User: The target is a four helix bundle protein from a Deltaproteobacteria bacterium.

Target sequence: MLRVYWVSLEVVAELRPVIARIERHDRDLARQTKKASTSVPLNIAEGSFAHGGHRRERYQTACSSMRETMACCHAAEAAGYEPRVAEGTYAKMREVIGTLVNNLKR

Starting nanobody, numbered sequentially along the chain: QVQLQESGGGLVQAGGSLRLSCAVSGSISSIKLMGWYRQAPGKQREFVASIFGSYLILYRDSVKGRFTISRDNAKNTVYLQMNSLKPEDTAVYYCNAMPREPSTSPQLAPYWGQGTQVTVSS

Predicted starting complex, target first:
């Protein structure tokens, strides 16, 4: 899980200017995006030292938080607050989701 | 190879402050991710704070507003300023470093220090 912790931090960093642009139009969406995106690496970090059901809960929360982050980005694009989140950033979000889903199936 | 050495732990009264240091031997300028973790007796190690690159900082919710992580690249050192300390902050504090993006290679495990004891008395 070290790689997905790192990649999730890259997503947070890349979304920083995106969230700033969203905030100019919709403070609530910007706050939701910030909370969802930062929740991902926090839950991965907590899950990596947990066992059993606690590990599962942390990784499930990280996965749902990254899905929410993607939804917030799509909403901002549809509303015209953000012209386009970089495809490379979406690819990283999908990698994190895919890795967490595969880990949870074990 | 990177070596980490924590210092600055000790005994302090509740409400007091301590500043932890993590000295890094080797090239700190290439280390993008550094962090602090803690472990109390009988408990699992838990995340405290991290700094990614020059500005992306994350905190565990229970320490946010009380603790500040920072780095000084010129001194090859990461700091954890701990204010308004509570008895529940009592733990061994560890710093760690991840010098570069982990590949699929299992050899890129994070580096850990030996830890420094922080004890907060009531």
């Amino acid at each position: 899980m070290l790689r997905v912790y790192w990649v999730s931090l890259e997503v947070v960093a890349e979304l920083r200017p995106v969230i700033a642009r969203i905030e100019r139009h919709d403070r609530d969406l910007a706050r939701q995006t910030k909370k969802a995106s930062t929740s991902v690496p926090l839950n991965i970090a907590e899950g990596s030292f947990a066992h059993g059901g606690h590990r599962r809960e942390r990784y499930q929360t990280a996965c749902s938080s990254m899905r929410e982050t993607m939804a917030c980005c799509h909403a901002a694009e549809a509303a015209g607050y953000e012209p386009r989140v970089a495809e490379g950033t979406y690819a990283k979000m999908r990698e994190v989701i895919g890795t967490l889903v595969n880990n949870l199936k074990r | 190879q990177v070596q980490l050495q924590e210092s600055g732990g000790g005994l302090v009264q509740a409400g007091g402050s301590l500043r932890l240091s993590c000295a890094v031997s080797g090239s700190i300028s290439s280390i993008k991710l550094m962090g602090w973790y803690r472990q109390a007796p009988g408990k699992q190690r838990e995340f405290v704070a991290s700094i990614f690159g020059s500005y992306l900082i994350l905190y565990r919710d229970s320490v946010k507003g009380r603790f500040t992580i920072s780095r000084d690249n010129a001194k090859n050192t990461v700091y954890l300023q701990m204010n308004s300390l509570k008895p529940e902050d009592t733990a061994v504090y560890y710093c760690n470093a991840m010098p570069r993006e982990p590949s699929t290679s299992p050899q890129l495990a994070p580096y850990w220090g030996q830890g420094t004891q922080v004890t907060v008395s009531s």

Every structure here is computed, and each effect on binding is a judgment drawn from a structure predictor's rating of the interface, not a measurement.

What does Phe52Tyr, in the nanobody's CDR2, do in the first round?

Advisor: It underperforms the starting design in silico by a wide margin. The binder's Phe52 rests against target Trp6, Leu9 and Glu10, and with tyrosine there is no reliable predicted complex. Only a hydroxyl is added, so this spot may have little tolerance for extra length or polarity.

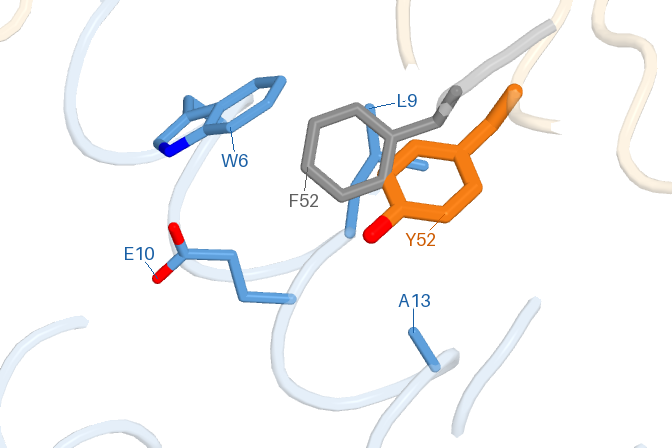
Phe52Tyr beside target Trp6, Leu9, Glu10 and Ala13, with the old side chain gray, the new one orange and target residues blue. Here and below, any dashes link polar atoms that lie close in one sampled model; some don't hold up in repeat predictions, and the text doesn't count them.

User: What about Leu33Trp + Leu58Phe, in CDR1 and CDR2?

Advisor: This pair falls far below the start in silico. Binder Leu33 sits against target Tyr5, Trp6 and Leu9, while binder Leu58 meets target Leu9, Thr38 and Pro41. With both enlarged to aromatics, the nanobody cannot be placed with confidence. Crowding is plausible, though it could come from either edit.

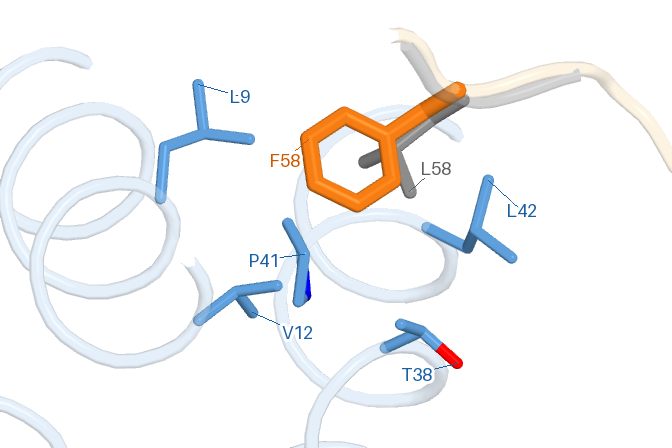
Leu58Phe, overlaid on the earlier pose, with target Leu9, Val12, Thr38, Pro41 and Leu42.

User: How does Phe52Ile fare?

Advisor: It greatly underperforms in silico. Isoleucine keeps the position hydrophobic, but the phenyl ring's packing on target Trp6, Leu9 and Glu10 gives way to an uncertain pose. A shorter, branched side chain probably cannot cover the same surface as a flat ring.

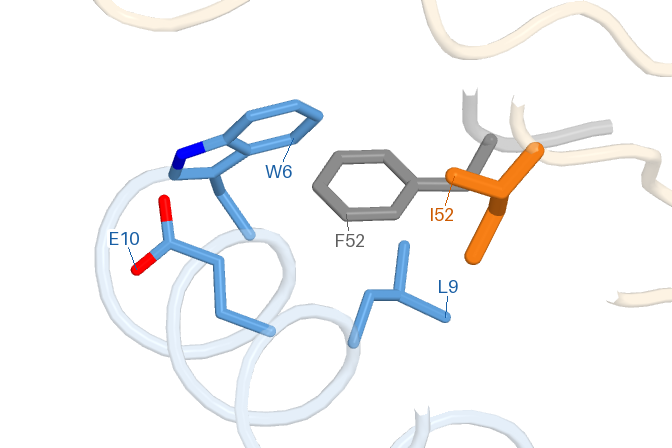
Phe52Ile next to target Trp6, Leu9 and Glu10.

User: And Phe52Ile + Leu58Trp?

Advisor: The prediction is again much worse than for the start. The binder gives up its ring beside target Trp6 and gains a bulky one where its Leu58 touches target Leu9, Thr38 and Pro41, and no dependable pose emerges. Phe52Ile is already damaging alone, so this shows only that tryptophan at 58 does not rescue it.

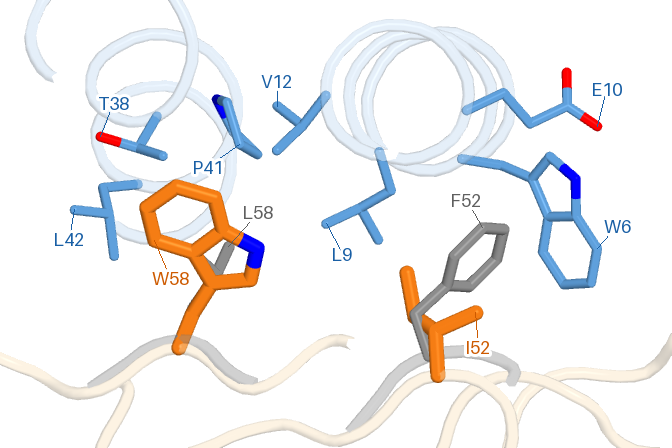
Phe52Ile + Leu58Trp, overlaid on the earlier pose, with target residues including Trp6, Leu9, Thr38 and Pro41.

User: What happens with Lys32Tyr + Tyr55Asn + Leu58Ile?

Advisor: In silico, the combination underperforms heavily. In the starting binder, Lys32 of CDR1 lies on target Trp6, Tyr55 of CDR2 on target Arg16, and Leu58 on the patch around target Pro41. The edits remove a charge, remove one ring while adding another, and shift a branch point. The resulting pose is too uncertain to show which change matters.

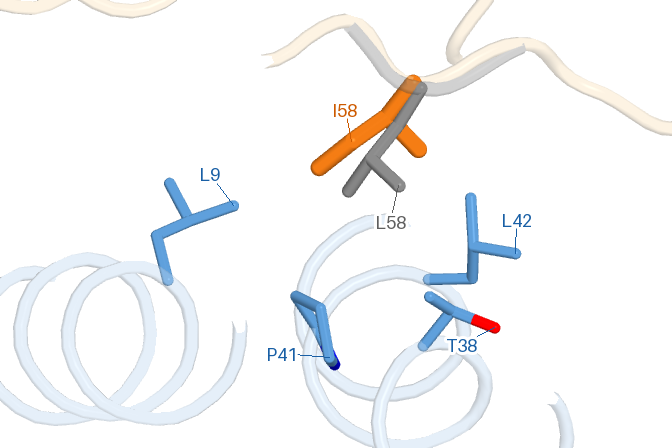
Leu58Ile, overlaid on the earlier pose, with target Leu9, Thr38, Pro41 and Leu42.

User: What comes of Lys32Ile + Leu33Ile + Glu101Trp?

Advisor: A large computed loss. Binder Lys32 and Leu33 both touch target Trp6. So does Glu101 in CDR3, which also forms a salt bridge with target Arg3 while sitting near the like charge of target Glu10. Tryptophan removes both the attraction and the possible repulsion, and the variant has no trustworthy pose. Simply adding hydrophobic residues here seems insufficient.

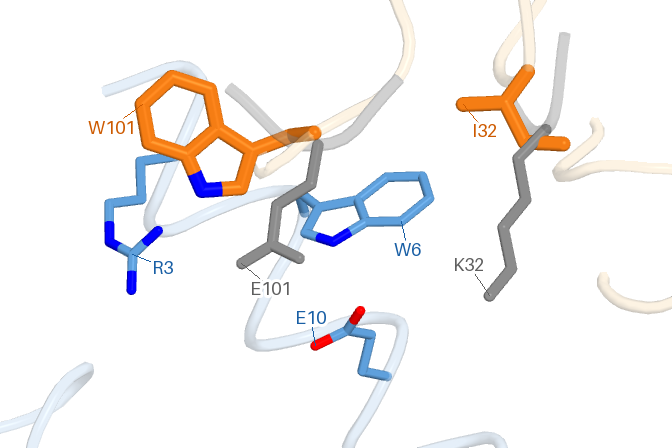
Glu101Trp and Lys32Ile with target Arg3, Trp6 and Glu10.

User: How about Lys32Val + Arg100Phe + Glu101Ile?

Advisor: This too underperforms the start sharply in silico. Three charged binder residues around target Trp6 turn hydrophobic: Lys32 and Glu101, which lie against it, and Arg100 in CDR3, which only grazes it. The salt bridge to target Arg3 is no longer possible and the docking becomes unreliable, but no single edit can be blamed.

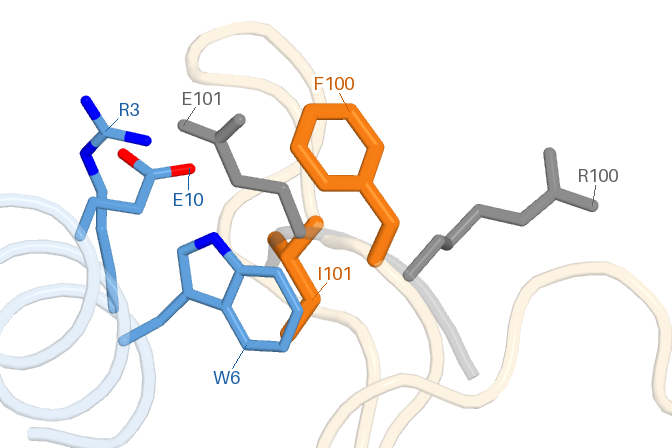
Glu101Ile and Arg100Phe with target Arg3, Trp6 and Glu10.

User: What does Lys32Met do alone?

Advisor: It ranks far below the start in silico. Methionine resembles the hydrocarbon stem of lysine and might be expected to keep the contact with target Trp6, yet no convincing complex is predicted. Lysine's charge or polarity may matter, although the contacts don't show why. That would also fit the earlier combinations with tyrosine, isoleucine or valine here.

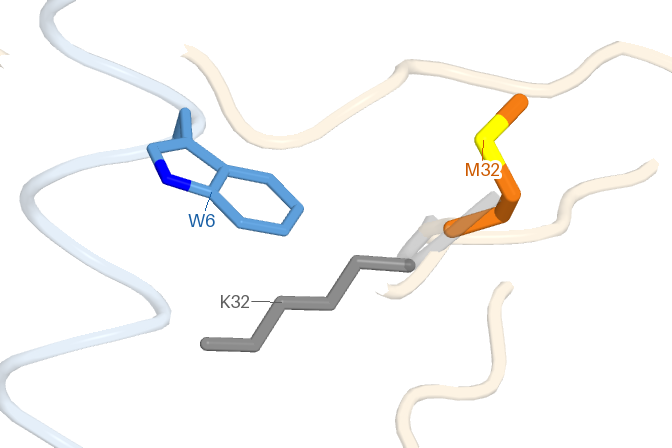
Lys32Met beside target Trp6.

User: And Pro102Glu, in CDR3?

Advisor: The variant underperforms severely in silico. Binder Pro102 nestles against target Leu2, Arg3 and Trp6, with a backbone hydrogen bond to Arg3. Glutamate makes no consistent contact with the target, and binder Leu58 also loses its hold on target Leu9. Proline restricts the backbone, so it may help shape this loop against the helix.

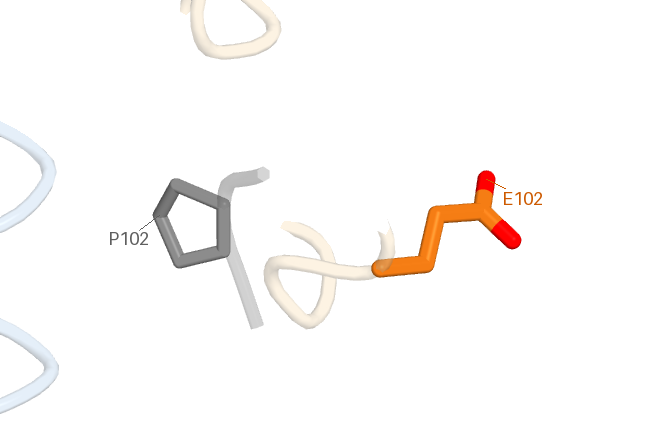
Pro102Glu, with the old binder overlaid on the new pose and no target residue near enough to draw.

User: What is the result of Phe52Tyr + Tyr55Arg + Leu56Phe?

Advisor: It does much worse than the start in silico, with no reliable pose. Binder Leu56 normally fits against target Leu9, Val12 and Ala13, where a ring may be too large, and arginine at binder position 55 would bring a positive charge toward target Arg16. Phe52Tyr alone could account for the loss, however.

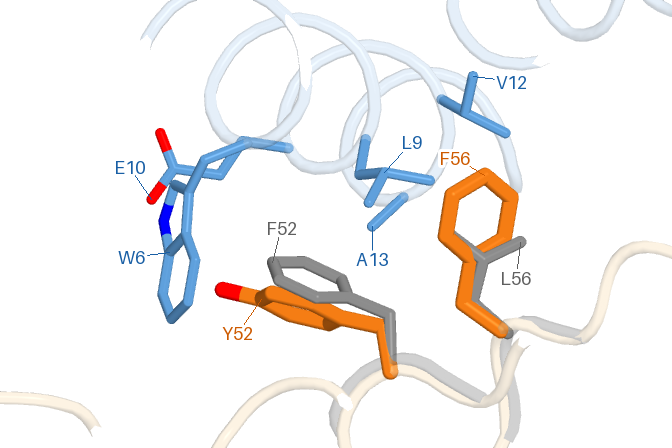
Phe52Tyr and Leu56Phe, overlaid on the earlier pose, with target Trp6, Leu9, Glu10, Val12 and Ala13.

User: What about Leu33Gly?

Advisor: It underperforms by a long way in silico. Glycine removes the side chain that touches target Tyr5, Trp6 and Leu9, and the nanobody's placement becomes doubtful. Lost hydrophobic packing is the likely cause, perhaps along with a more flexible CDR1.

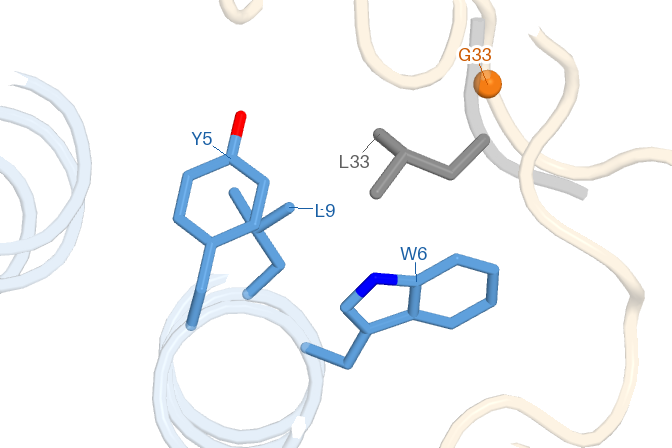
Leu33Gly with target Tyr5, Trp6 and Leu9.

User: How does Leu56Trp + Glu101Lys compare?

Advisor: It trails far behind in silico, so the start remains the best design so far. Tryptophan adds bulk where binder Leu56 meets target Leu9, Val12 and Ala13. Lysine reverses the charge at 101, which could suit target Glu10 but forfeits the salt bridge to target Arg3. Without a credible pose, these effects cannot be separated.

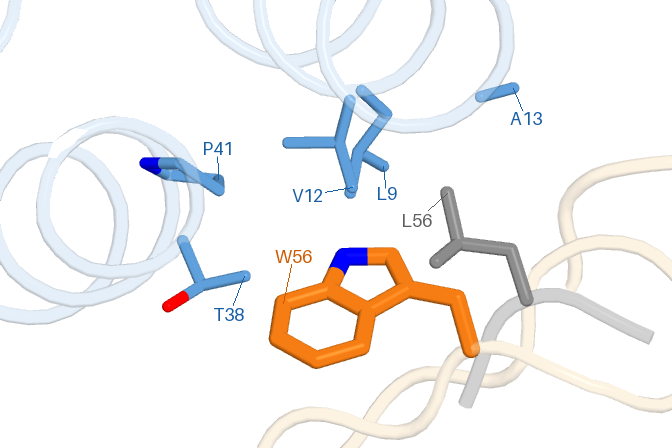
Leu56Trp among target Leu9, Val12, Ala13, Thr38 and Pro41.

User: What does Arg100Lys do?

Advisor: It outperforms the start in silico and is carried forward into the best design so far. Arginine and lysine both merely brush target Trp6. The edit keeps the positive charge and trades a broad guanidinium group for a compact amine, but the contacts don't explain the gain.

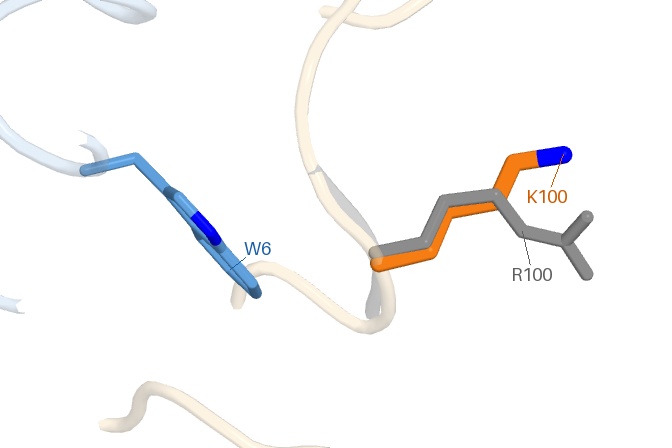
Arg100Lys near target Trp6.

User: On that design, what about Phe52Tyr + Leu58Met + Pro110Tyr?

Advisor: The set greatly underperforms the best design so far in silico. Binder Tyr52 keeps target Trp6 and Leu9 but loses Glu10. Binder Met58 reaches target Leu42 as well as Pro41, leucine's one packing partner in this design, and Tyr110 in CDR3 touches target Leu2 as proline does. Elsewhere, binder Gln44 gains a hydrogen bond to target His51, while binder Leu33 slips off target Trp6. Disturbed packing around Trp6 and Glu10 may be the cost, consistent with Phe52Tyr's earlier showing.

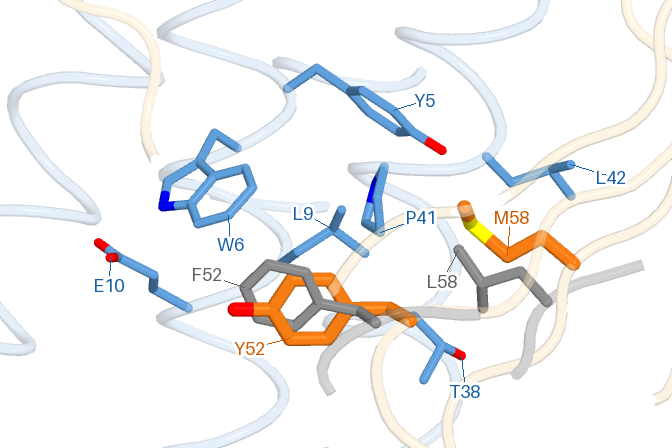
Leu58Met and Phe52Tyr with target residues including Trp6, Leu9, Glu10, Pro41 and Leu42.

User: And Leu56Val + Ser105Pro + Leu108Ile?

Advisor: These outperform the best design so far in silico, and all three join Arg100Lys. At binder position 56, the contacts shift from target Leu9 and Val12 to Val12 and Ala13, a small hydrophobic patch that may suit valine. In CDR3, position 105 still has no lasting contact and 108 still only skims target Leu2. Binder Gln44 gains a hydrogen bond to target His51, but that also appears in the previous, losing round. The credit belongs to the set as a whole.

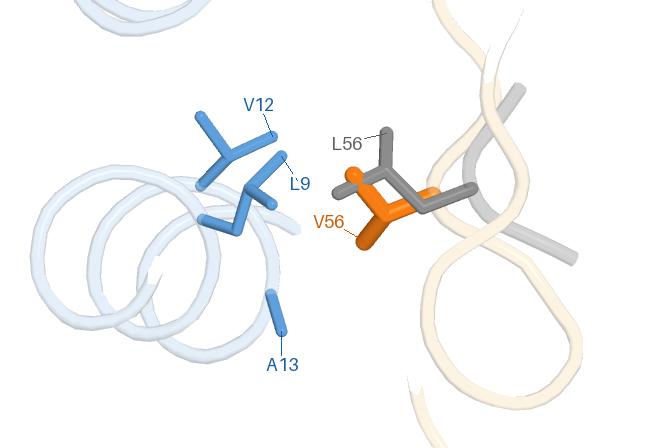
Leu56Val with target Leu9, Val12 and Ala13.

User: What follows from Leu33Ile + Met98Gln + Thr104Ser?

Advisor: A steep drop in silico from the best design so far. Binder Ile33 retains leucine's contacts with target Tyr5, Trp6 and Leu9. In CDR3, Met98 spans target Leu2 and Trp6, whereas glutamine keeps only Leu2. Binder Ser104 loses threonine's faint touch on target Arg3, and binder Pro110 comes away from target Leu2. A polar amide may fit this hydrophobic patch poorly, though Met98Gln is not tested alone.

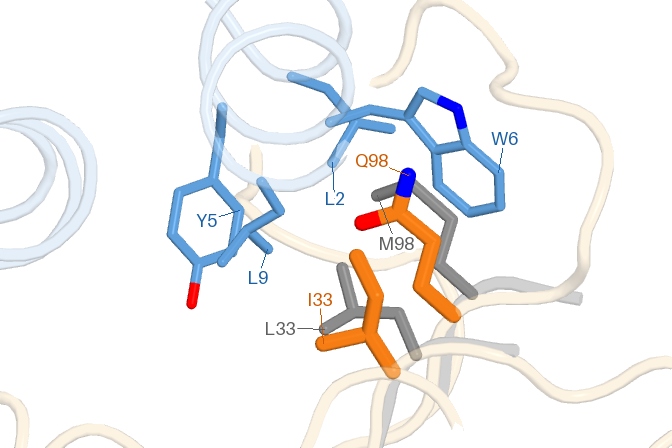
Leu33Ile and Met98Gln with target Leu2, Tyr5, Trp6 and Leu9.

User: How does Phe52Val + Tyr55Phe + Lys100Gln fare?

Advisor: It underperforms drastically in silico, and its pose is uncertain. The binder loses the ring that covers target Trp6, Leu9 and Glu10, the hydroxyl of the tyrosine beside target Arg16, and a positive charge near target Trp6. Given the result for isoleucine at 52, valine is a reasonable suspect.

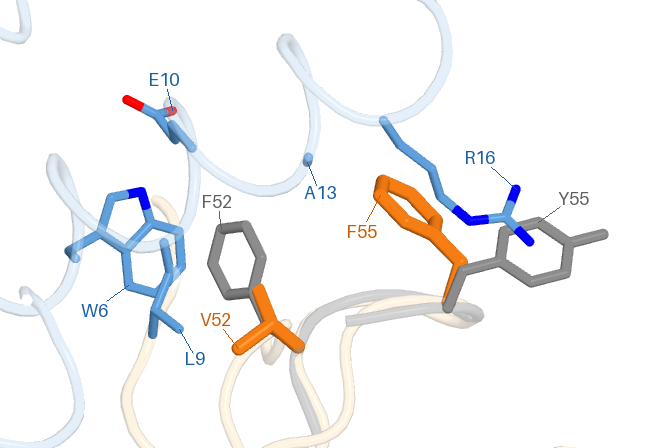
Phe52Val and Tyr55Phe, overlaid on the earlier pose, with target Trp6, Leu9, Glu10, Ala13 and Arg16.

User: What about Gly53Leu + Tyr55Ile, both in CDR2?

Advisor: The pair roughly ties with the best design so far in silico and is not kept. Binder Gly53 has no regular contact, and leucine only just reaches target Ala13. Binder Ile55 lies against target Arg16 as tyrosine does and adds a backbone hydrogen bond to it, while framework Phe47 picks up target Glu46. This part of CDR2 appears tolerant, but the added contacts bring no clear predicted benefit.

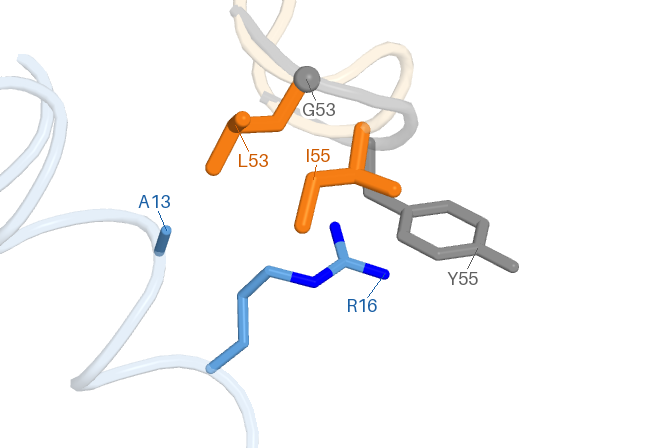
Tyr55Ile and Gly53Leu with target Ala13 and Arg16.

User: And Pro99Arg + Pro106Arg, both in CDR3?

Advisor: This variant outperforms the best design so far in silico, and both edits are kept. Binder position 99 only grazes target Trp6 before and after. Binder Pro106 has no stable contact, but Arg106 forms a salt bridge with target Glu95 and, despite their like charges, lies against target Arg3 with a backbone hydrogen bond to it.

Other contacts in the loop change too. Binder Lys100 now rests on target Trp6 and pairs with target Glu10, and binder Met98 gains target Tyr5. Binder Glu101 gives up target Arg3 and Trp6 but also escapes the like charge of Glu10. Replacing two prolines may let CDR3 match its charges to the target better, though neither edit is isolated.

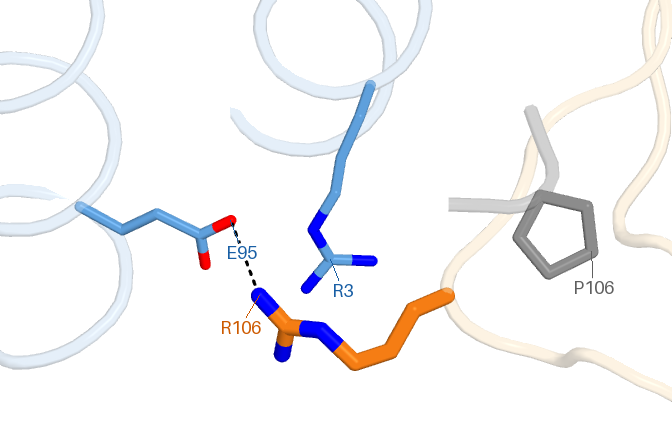
Pro106Arg with target Arg3 and Glu95, the old binder overlaid on the new pose.

User: Which design is best overall?

Advisor: The one carrying Leu56Val + Pro99Arg + Arg100Lys + Ser105Pro + Pro106Arg + Leu108Ile. It far outperforms the start in silico, and its interface is predicted with confidence.

Its sequence: QVQLQESGGGLVQAGGSLRLSCAVSGSISSIKLMGWYRQAPGKQREFVASIFGSYVILYRDSVKGRFTISRDNAKNTVYLQMNSLKPEDTAVYYCNAMRKEPSTPRQIAPYWGQGTQVTVSS

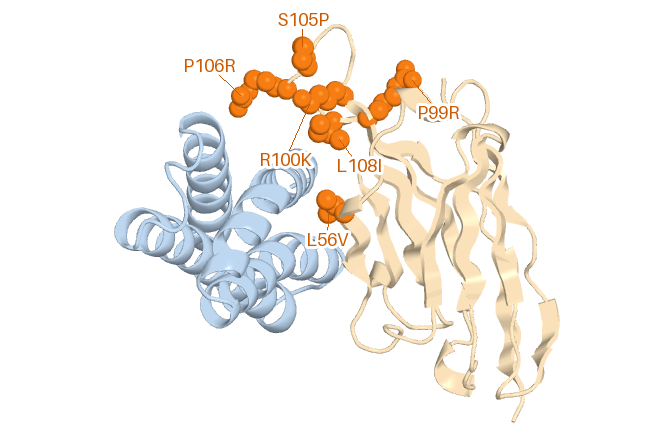
The whole final complex, with the target pale blue, the binder pale orange and side chains that differ from the start as orange spheres.

User: What does this target want from a binder?

Advisor: The predictions favor closely fitted packing along the target helix bearing Leu2, Tyr5, Trp6 and Leu9. Single edits give the clearest evidence, supporting the binder's phenylalanine at 52, leucine at 33 and lysine at 32, plus proline at 102 in the starting loop. Combined edits suggest, less firmly, keeping methionine at 98 and modest aliphatic side chains at 56 and 58. Binder Ile108 ends up against target Leu2, Arg3 and Trp6. The framework adds a second patch that no edit tests, with Tyr37, Arg45 and Trp112 on target Phe49, and Phe47 on target Leu42 and Ala45.

Around that core, the predictions favor positive CDR3 side chains that reach the target's acids, as binder Lys100 does with Glu10 and binder Arg106 with Glu95. They disfavor adding a hydroxyl to binder Phe52 or replacing its ring, stripping the side chain from Leu33, and making Lys32 hydrophobic. Every combination with an aromatic at binder position 56 or 58 also does far worse, so the modelled interface seems to reward fit and well-placed charge over added bulk.